The target is a DUF1844 domain-containing protein from Deinococcus.

Target sequence: MPHPEFVGLVNTLQATAEAALGDLNAATASAARDGLLDQSRARQTAERSLKLLTMLAEKTRGNLDFTEADLLTGAIGSLRARLDEQPAPPTELPMFGGPNSGN

Starting binder: SEDKEALKREIREMIDWIDELMDEFEEKEEEFEAYEKANPGGPGDPDSEVEEQLEYIRTFYKILKRLRRPMKKFLAAL

Here is the predicted structure of the unmutated complex.
Amino acid sequence: MPHPEFVGLVNTLQATAEAALGDLNAATASAARDGLLDQSRARQTAERSLKLLTMLAEKTRGNLDFTEADLLTGAIGSLRARLDEQPAPPTELPMFGGPNSGN
Amino acid sequence: SEDKEALKREIREMIDWIDELMDEFEEKEEEFEAYEKANPGGPGDPDSEVEEQLEYIRTFYKILKRLRRPMKKFLAAL
């Protein structure tokens, strides 16, 4: 029997991350990409949400019912894939990967 | 126990982060509303982008507000 506060937390964490990354709808996606929410802060919000979800998974290992486990696994997988597909804007300065990485 | 304390810390930090974002969105909402008041161009005007940004700000603010409460409840239950 799923714990309502846990389900609510997971759902809302995922929704917050998706809103920050502009996944809610066309209007919110456009606004996020136009920099209304700083892209660094948007990504950081999504990363903090994913970190919390991952810690919840570790803390609750073996103690979740099927609904809670499926919800949590789905949220983590979805956000991880989203963040990997949209890495932080690439630096044009690979400071440690260049021919002379002596900064 | 150490894992529990780390989880509590991350929840508190996320709550603080949410509060910071909510404060920023309140300021941005005030800025856009002031811009609209100073520039009463009406519908179909270039200012329609400001209306979309206001809708986004208000929508995300509601989501942040909805996250804050369960975060605090879960923290208290730990």

All structures and effects on binding described here are computational predictions, not measurements.

The first step, E10A+Q53F+P70S, gave a binder predicted to associate about as readily as the starting one. Alanine gave up E10's salt bridge to target K51 but still touched M55. On the binder's second helix, F53 added target A32 to its contact with L36, and S70 reached target T12. Gains and losses may have cancelled, and the starting binder remained the working design.

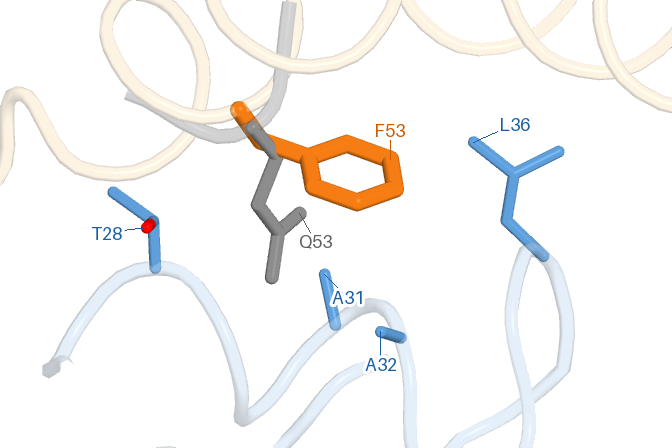
Q53F near target A32 and L36, with the old side chain gray, the new one orange and target residues blue. The close-ups each come from a single predicted structure, whose polar contacts are dashed; only those that persist from model to model count as bonds in the text.

E10F+W17H+L21Y seemed to diminish predicted affinity sharply. Binder W17 had lain against target R41, Q44, T45 and R48, hydrogen bonding to T45, and histidine would cover less of that surface. But the variant could not be placed reliably, so none of the three swaps could be singled out.

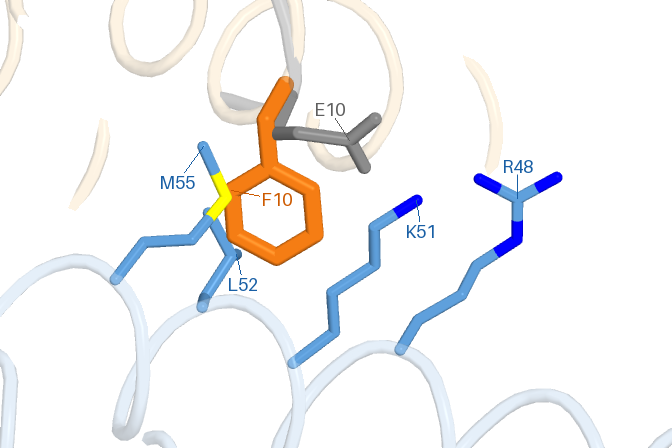
E10F overlaid on the earlier pose, beside target K51 and M55.

With E10Q+W17L+R66T, modelled binding moved far downward, and no trustworthy complex emerged. Binder R66 had only grazed target T12, so the likelier causes were losing E10's charge and W17's broad ring.

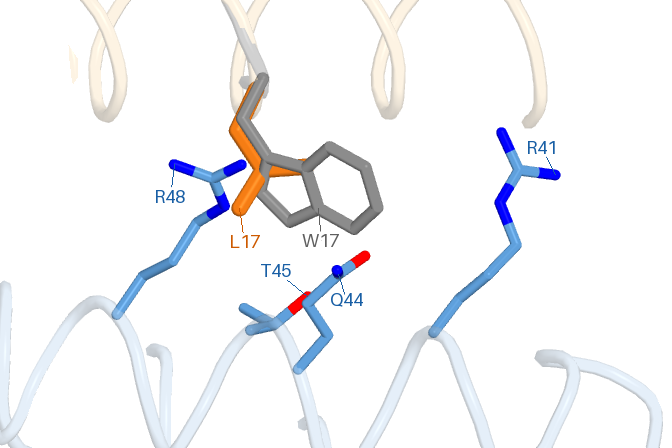
W17L overlaid on the earlier pose, among target R41, Q44, T45 and R48.

E10D alone seemed to hurt predicted binding badly, leaving the binder's position uncertain. Aspartate keeps the charge but is one carbon shorter. Since the alanine variant had coped without the bridge to target K51, the trouble may have been a charge held awkwardly near the target's nonpolar L52 and M55.

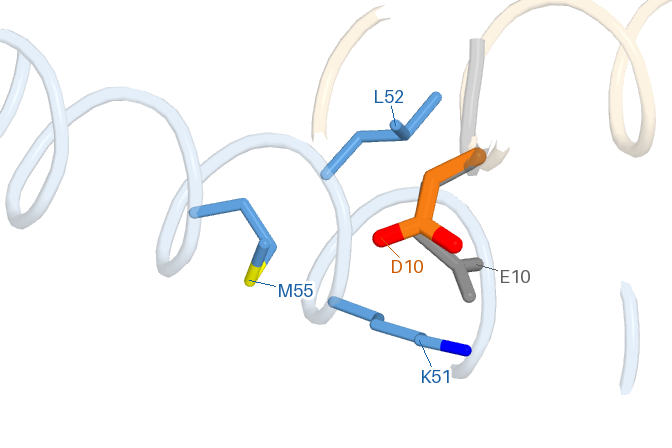
E10D beside target K51, L52 and M55.

The M14N+W17L variant was predicted to associate far less readily than the working design, with no dependable pose. Binder M14 had rested on target R48 and L52, next to W17's patch. Making one polar and the other smaller plausibly stripped away a continuous nonpolar surface.

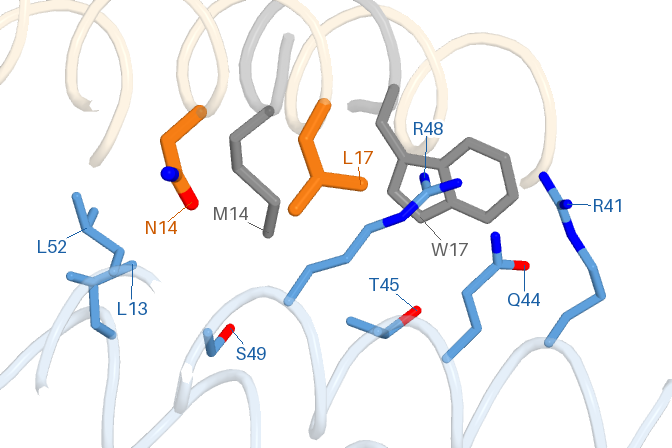
M14N and W17L near target T45, R48 and L52.

K4A+E13Q seemed to leave predicted affinity intact and was not carried forward. Both positions lay at the fringe of the interface. A4 brushed target K59 where lysine had made no lasting contact, and Q13 skimmed target R48 just as glutamate had.

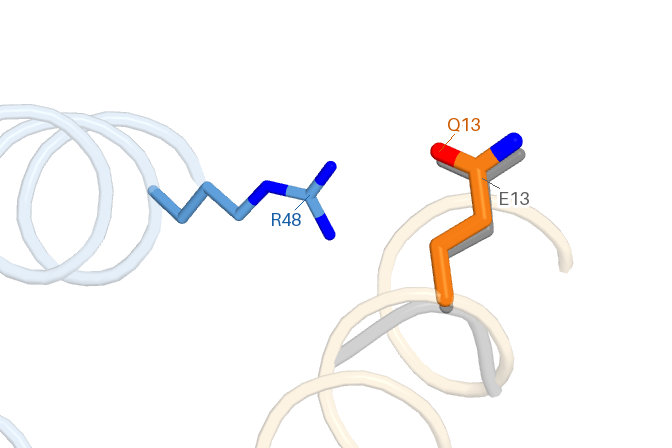
E13Q next to target R48.

After E10D+F25G, computed binding moved downward, and the binder could not be positioned with confidence. The aspartate was back, while glycine removed the ring that had leaned on target L37. No contacts were available to explain why the drop was milder than with E10D alone.

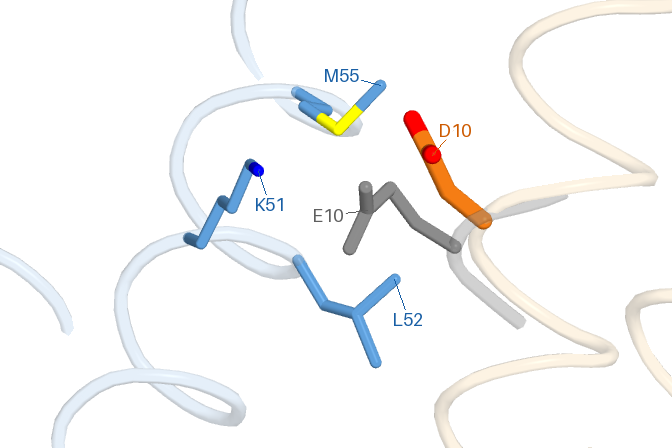
E10D overlaid on the earlier pose, near target K51, L52 and M55.

Y56K+L67T, both on the second helix, seemed to help predicted binding greatly, and the pair entered the working design. Binder L67 had lain against target T12, L13 and T16. Threonine still touched the first two and added hydrogen bonds to T12's backbone and to T16, a sensible match for a partly polar patch. K56 kept contact with target L36 but lost tyrosine's contact with T28 and its hydrogen bond to the A19 backbone. Threonine's new bonds are a tempting explanation, though neither swap was tested alone.

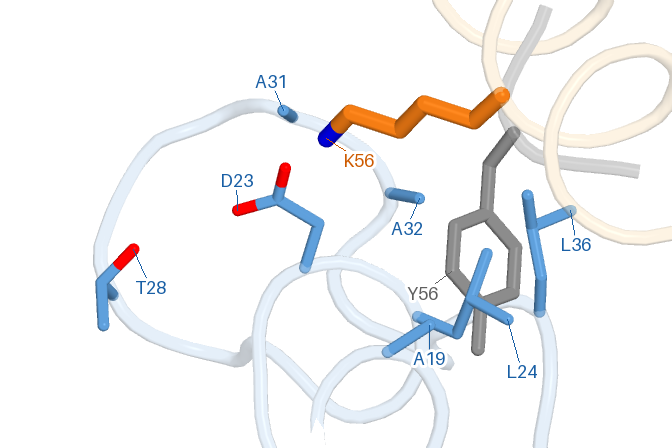
Y56K among target A19, D23, T28 and L36.

The A6Y+W17N+F25E variant was expected to associate far less readily and had no reliable placement. Besides removing the tryptophan, it put a charge where binder F25 had nestled among target L24, L36 and L37. Three leucines would probably make poor company for a glutamate.

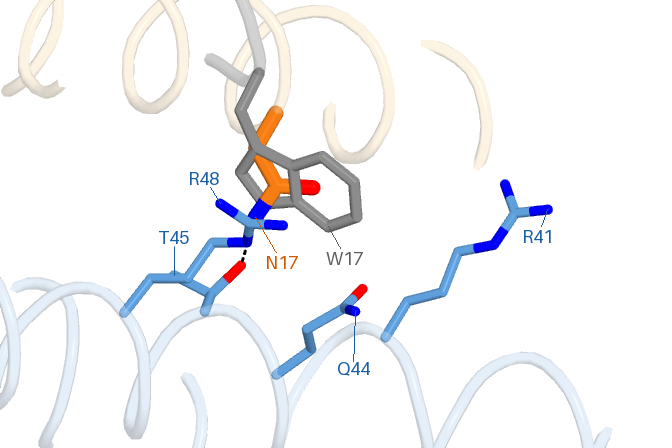
W17N facing target R41, Q44, T45 and R48.

E13H seemed to diminish modelled affinity. Both side chains only grazed target R48, so the contacts did not explain it. Lost charge alone was an unconvincing cause, since neutral glutamine had been tolerated earlier.

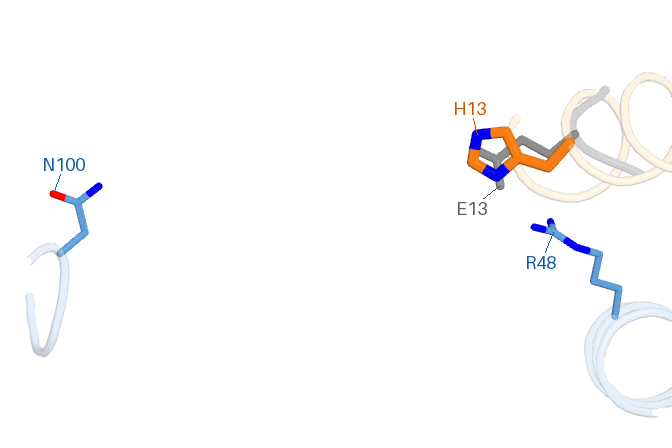
E13H with target R48 and N100.

With W17L on its own, predicted binding moved steeply downward. Leucine still touched target Q44, T45 and R48, but lost the contact with R41 and the hydrogen bond to T45. New salt bridges from binder E10, E13 and E20 to the two arginines did not compensate. This step isolated the value of tryptophan, which probably comes from pairing a flat surface for arginines to lie against with a hydrogen bond donor.

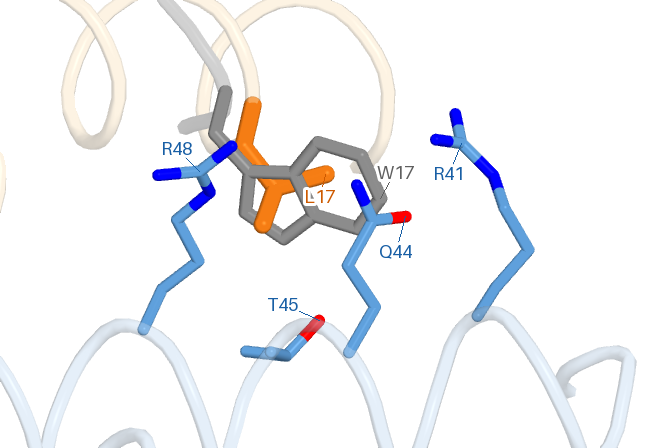
W17L against target R41, Q44, T45 and R48.

Q53F+K56L seemed to hurt computed binding severely. F53 added target A27 to its contacts, while the binder's new leucine left target L36 for D23, A26 and A27. Farther along, binder T67 lost its hydrogen bond to the target's T12 backbone and its contact with L13. Since Q53F had appeared in a neutral step, suspicion fell more on the leucine or on the combination.

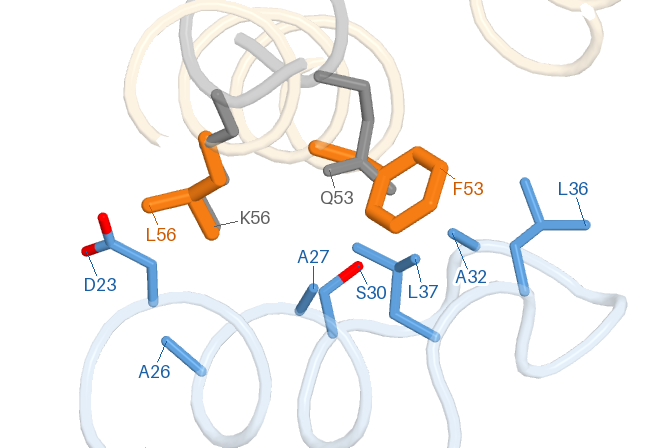
Q53F and K56L near target D23, A27, A32 and L36.

The E24D variant was predicted to associate far less readily, even though its salt bridge to target R41 survived. Binder T67 again slipped off target L13. The shorter side chain may have maintained the bridge at a cost to the overall fit, but the contacts hardly accounted for so large a drop.

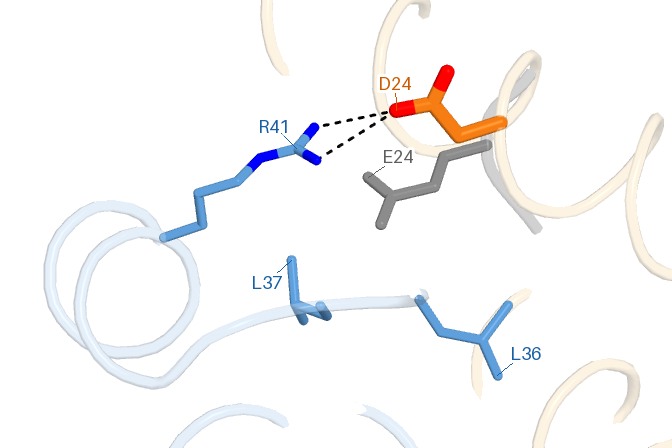
E24D beside target L36, L37 and R41.

A6S+K28R+K56R seemed to diminish predicted affinity greatly. Position 6 stayed peripheral, and R28 shifted a backbone hydrogen bond from target L36 to G35. R56 found no steady partner where lysine had touched target L36, and binder T67 lost target L13. Even swaps that preserve charge can rearrange contacts, though the blame here could not be divided.

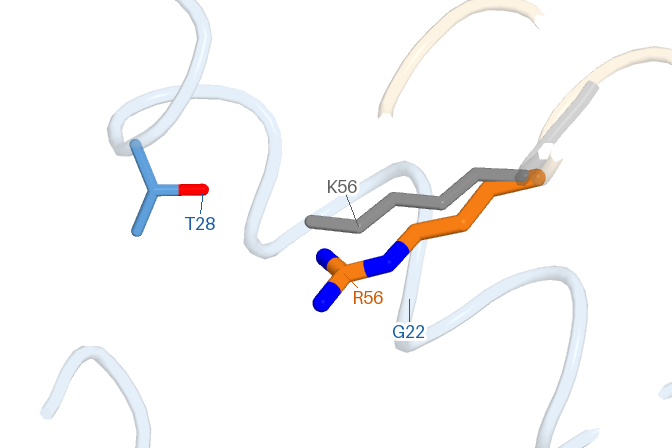
K56R with target G22 and T28.

After P70Y, modelled binding moved upward, and the swap joined the working design. Proline had touched target G8 and L9, whereas tyrosine spanned E5, G8, L9 and T12. Binder R66 also settled against target T12. Glycine leaves a hollow on a helix surface, which the ring plausibly filled, and removing proline may have steadied the binder's helix too.

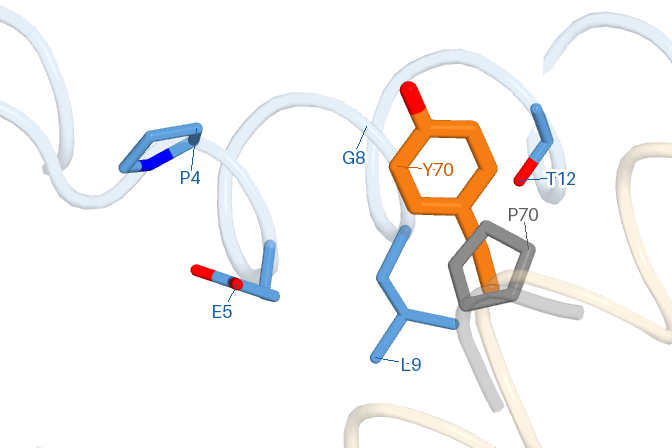
P70Y over target E5, G8, L9 and T12.

E36R+Q53R+M71V seemed to help predicted binding, and all three swaps were kept. R53 traded glutamine's contact with target L36 for a hydrogen bond to the backbone of D34, in the same loop. V71 drew back from target L9, and binder position 36 made no steady contact before or after. Salt bridges also appeared from binder E13 to target R48 and from binder K73 to target E5, so the benefit may have been partly indirect.

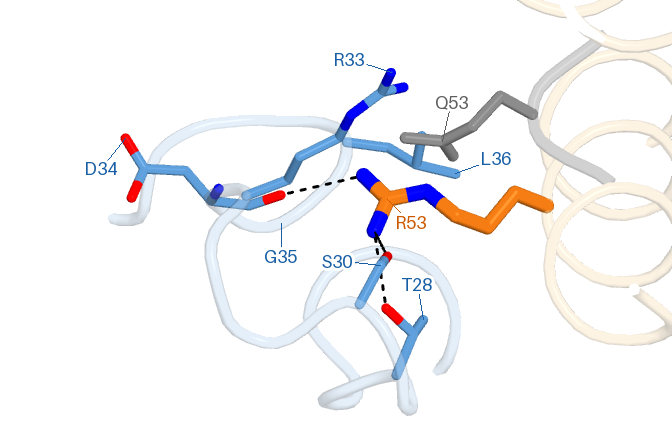
Q53R along target R33, D34, G35 and L36.

The L7F variant was predicted to associate about as readily as the working design, which stayed unchanged. Phenylalanine kept leucine's contacts with target M55 and K59 and added L56. Leucine apparently supplied enough nonpolar surface already.

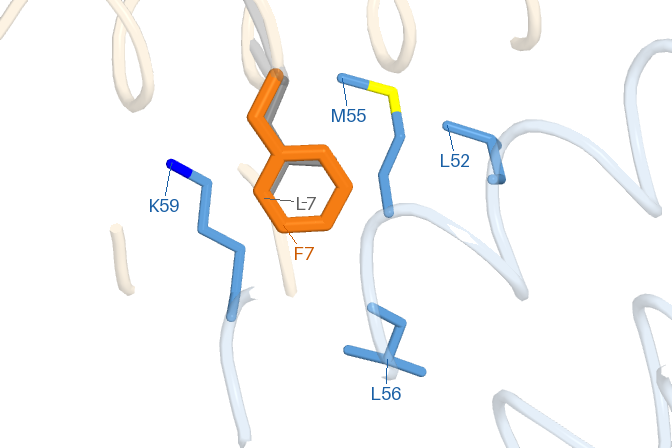
L7F beside target M55, L56 and K59.

M14Y+L64I+R66E seemed to leave computed affinity about the same and was not kept. Y14 retained methionine's contacts, reached target L13 and hydrogen bonded to S49, while I64 moved onto target T16. Perhaps offsetting this, E66 eased away from target T12, and binder E13 lost its bridge to target R48.

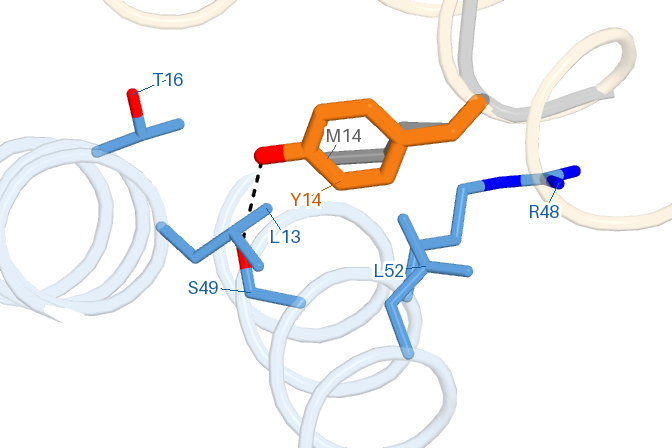
M14Y among target L13, R48, S49 and L52.

With E13S+L21D+T67L, predicted binding moved far downward, leaving no credible pose. The swaps removed the side chains that had bridged to target R48 and hydrogen bonded to T12 and T16. They also put a charge where binder L21 had skimmed target L37, R41 and T45. Any of the three could have contributed.

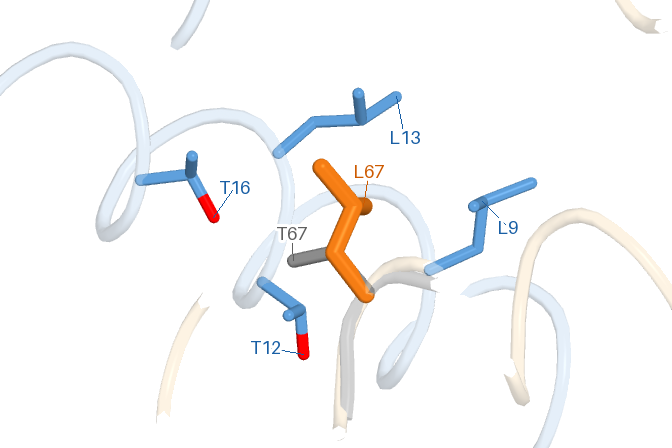
T67L near target L9, T12, L13 and T16.

The best design overall carried Y56K+L67T, P70Y and E36R+Q53R+M71V, and it was predicted to bind far better than the start, with a confidently modelled interface.

Final binder: SEDKEALKREIREMIDWIDELMDEFEEKEEEFEAYRKANPGGPGDPDSEVEERLEKIRTFYKILKRTRRYVKKFLAAL

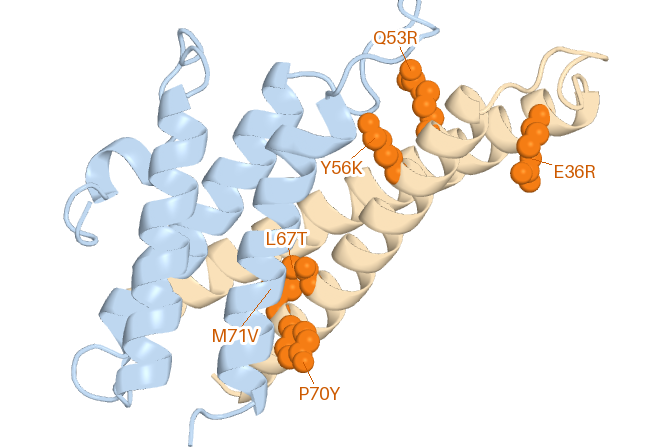
The final complex, with the target pale blue, the binder pale orange and side chains that differ from the start as orange spheres.

For this target, the predictions favor a first helix with tryptophan at 17, lying against target R41, Q44, T45 and R48. Glutamates at 10 and 24 reach target K51 and R41. Nonpolar or aromatic side chains suit binder positions 7 and 14, facing target M55 and L52, and position 25, facing target L24, L36 and L37.

On the second helix, they favor tyrosine at 70 over target G8 and L9. They also support a small hydrogen-bonding threonine at 67, lysine at 56 and arginine at 53, although each of those arrived with other swaps. Binder F60, I63 and F74 supply nonpolar contacts that were never varied.

The predictions argue most directly against leucine at 17, histidine at 13 and shortening either E10 or E24 to aspartate. Combined swaps also caution against acidic residues at 21 or 25, and against leucine or arginine at 56. Side-chain length and shape appear to matter more here than simply adding contacts.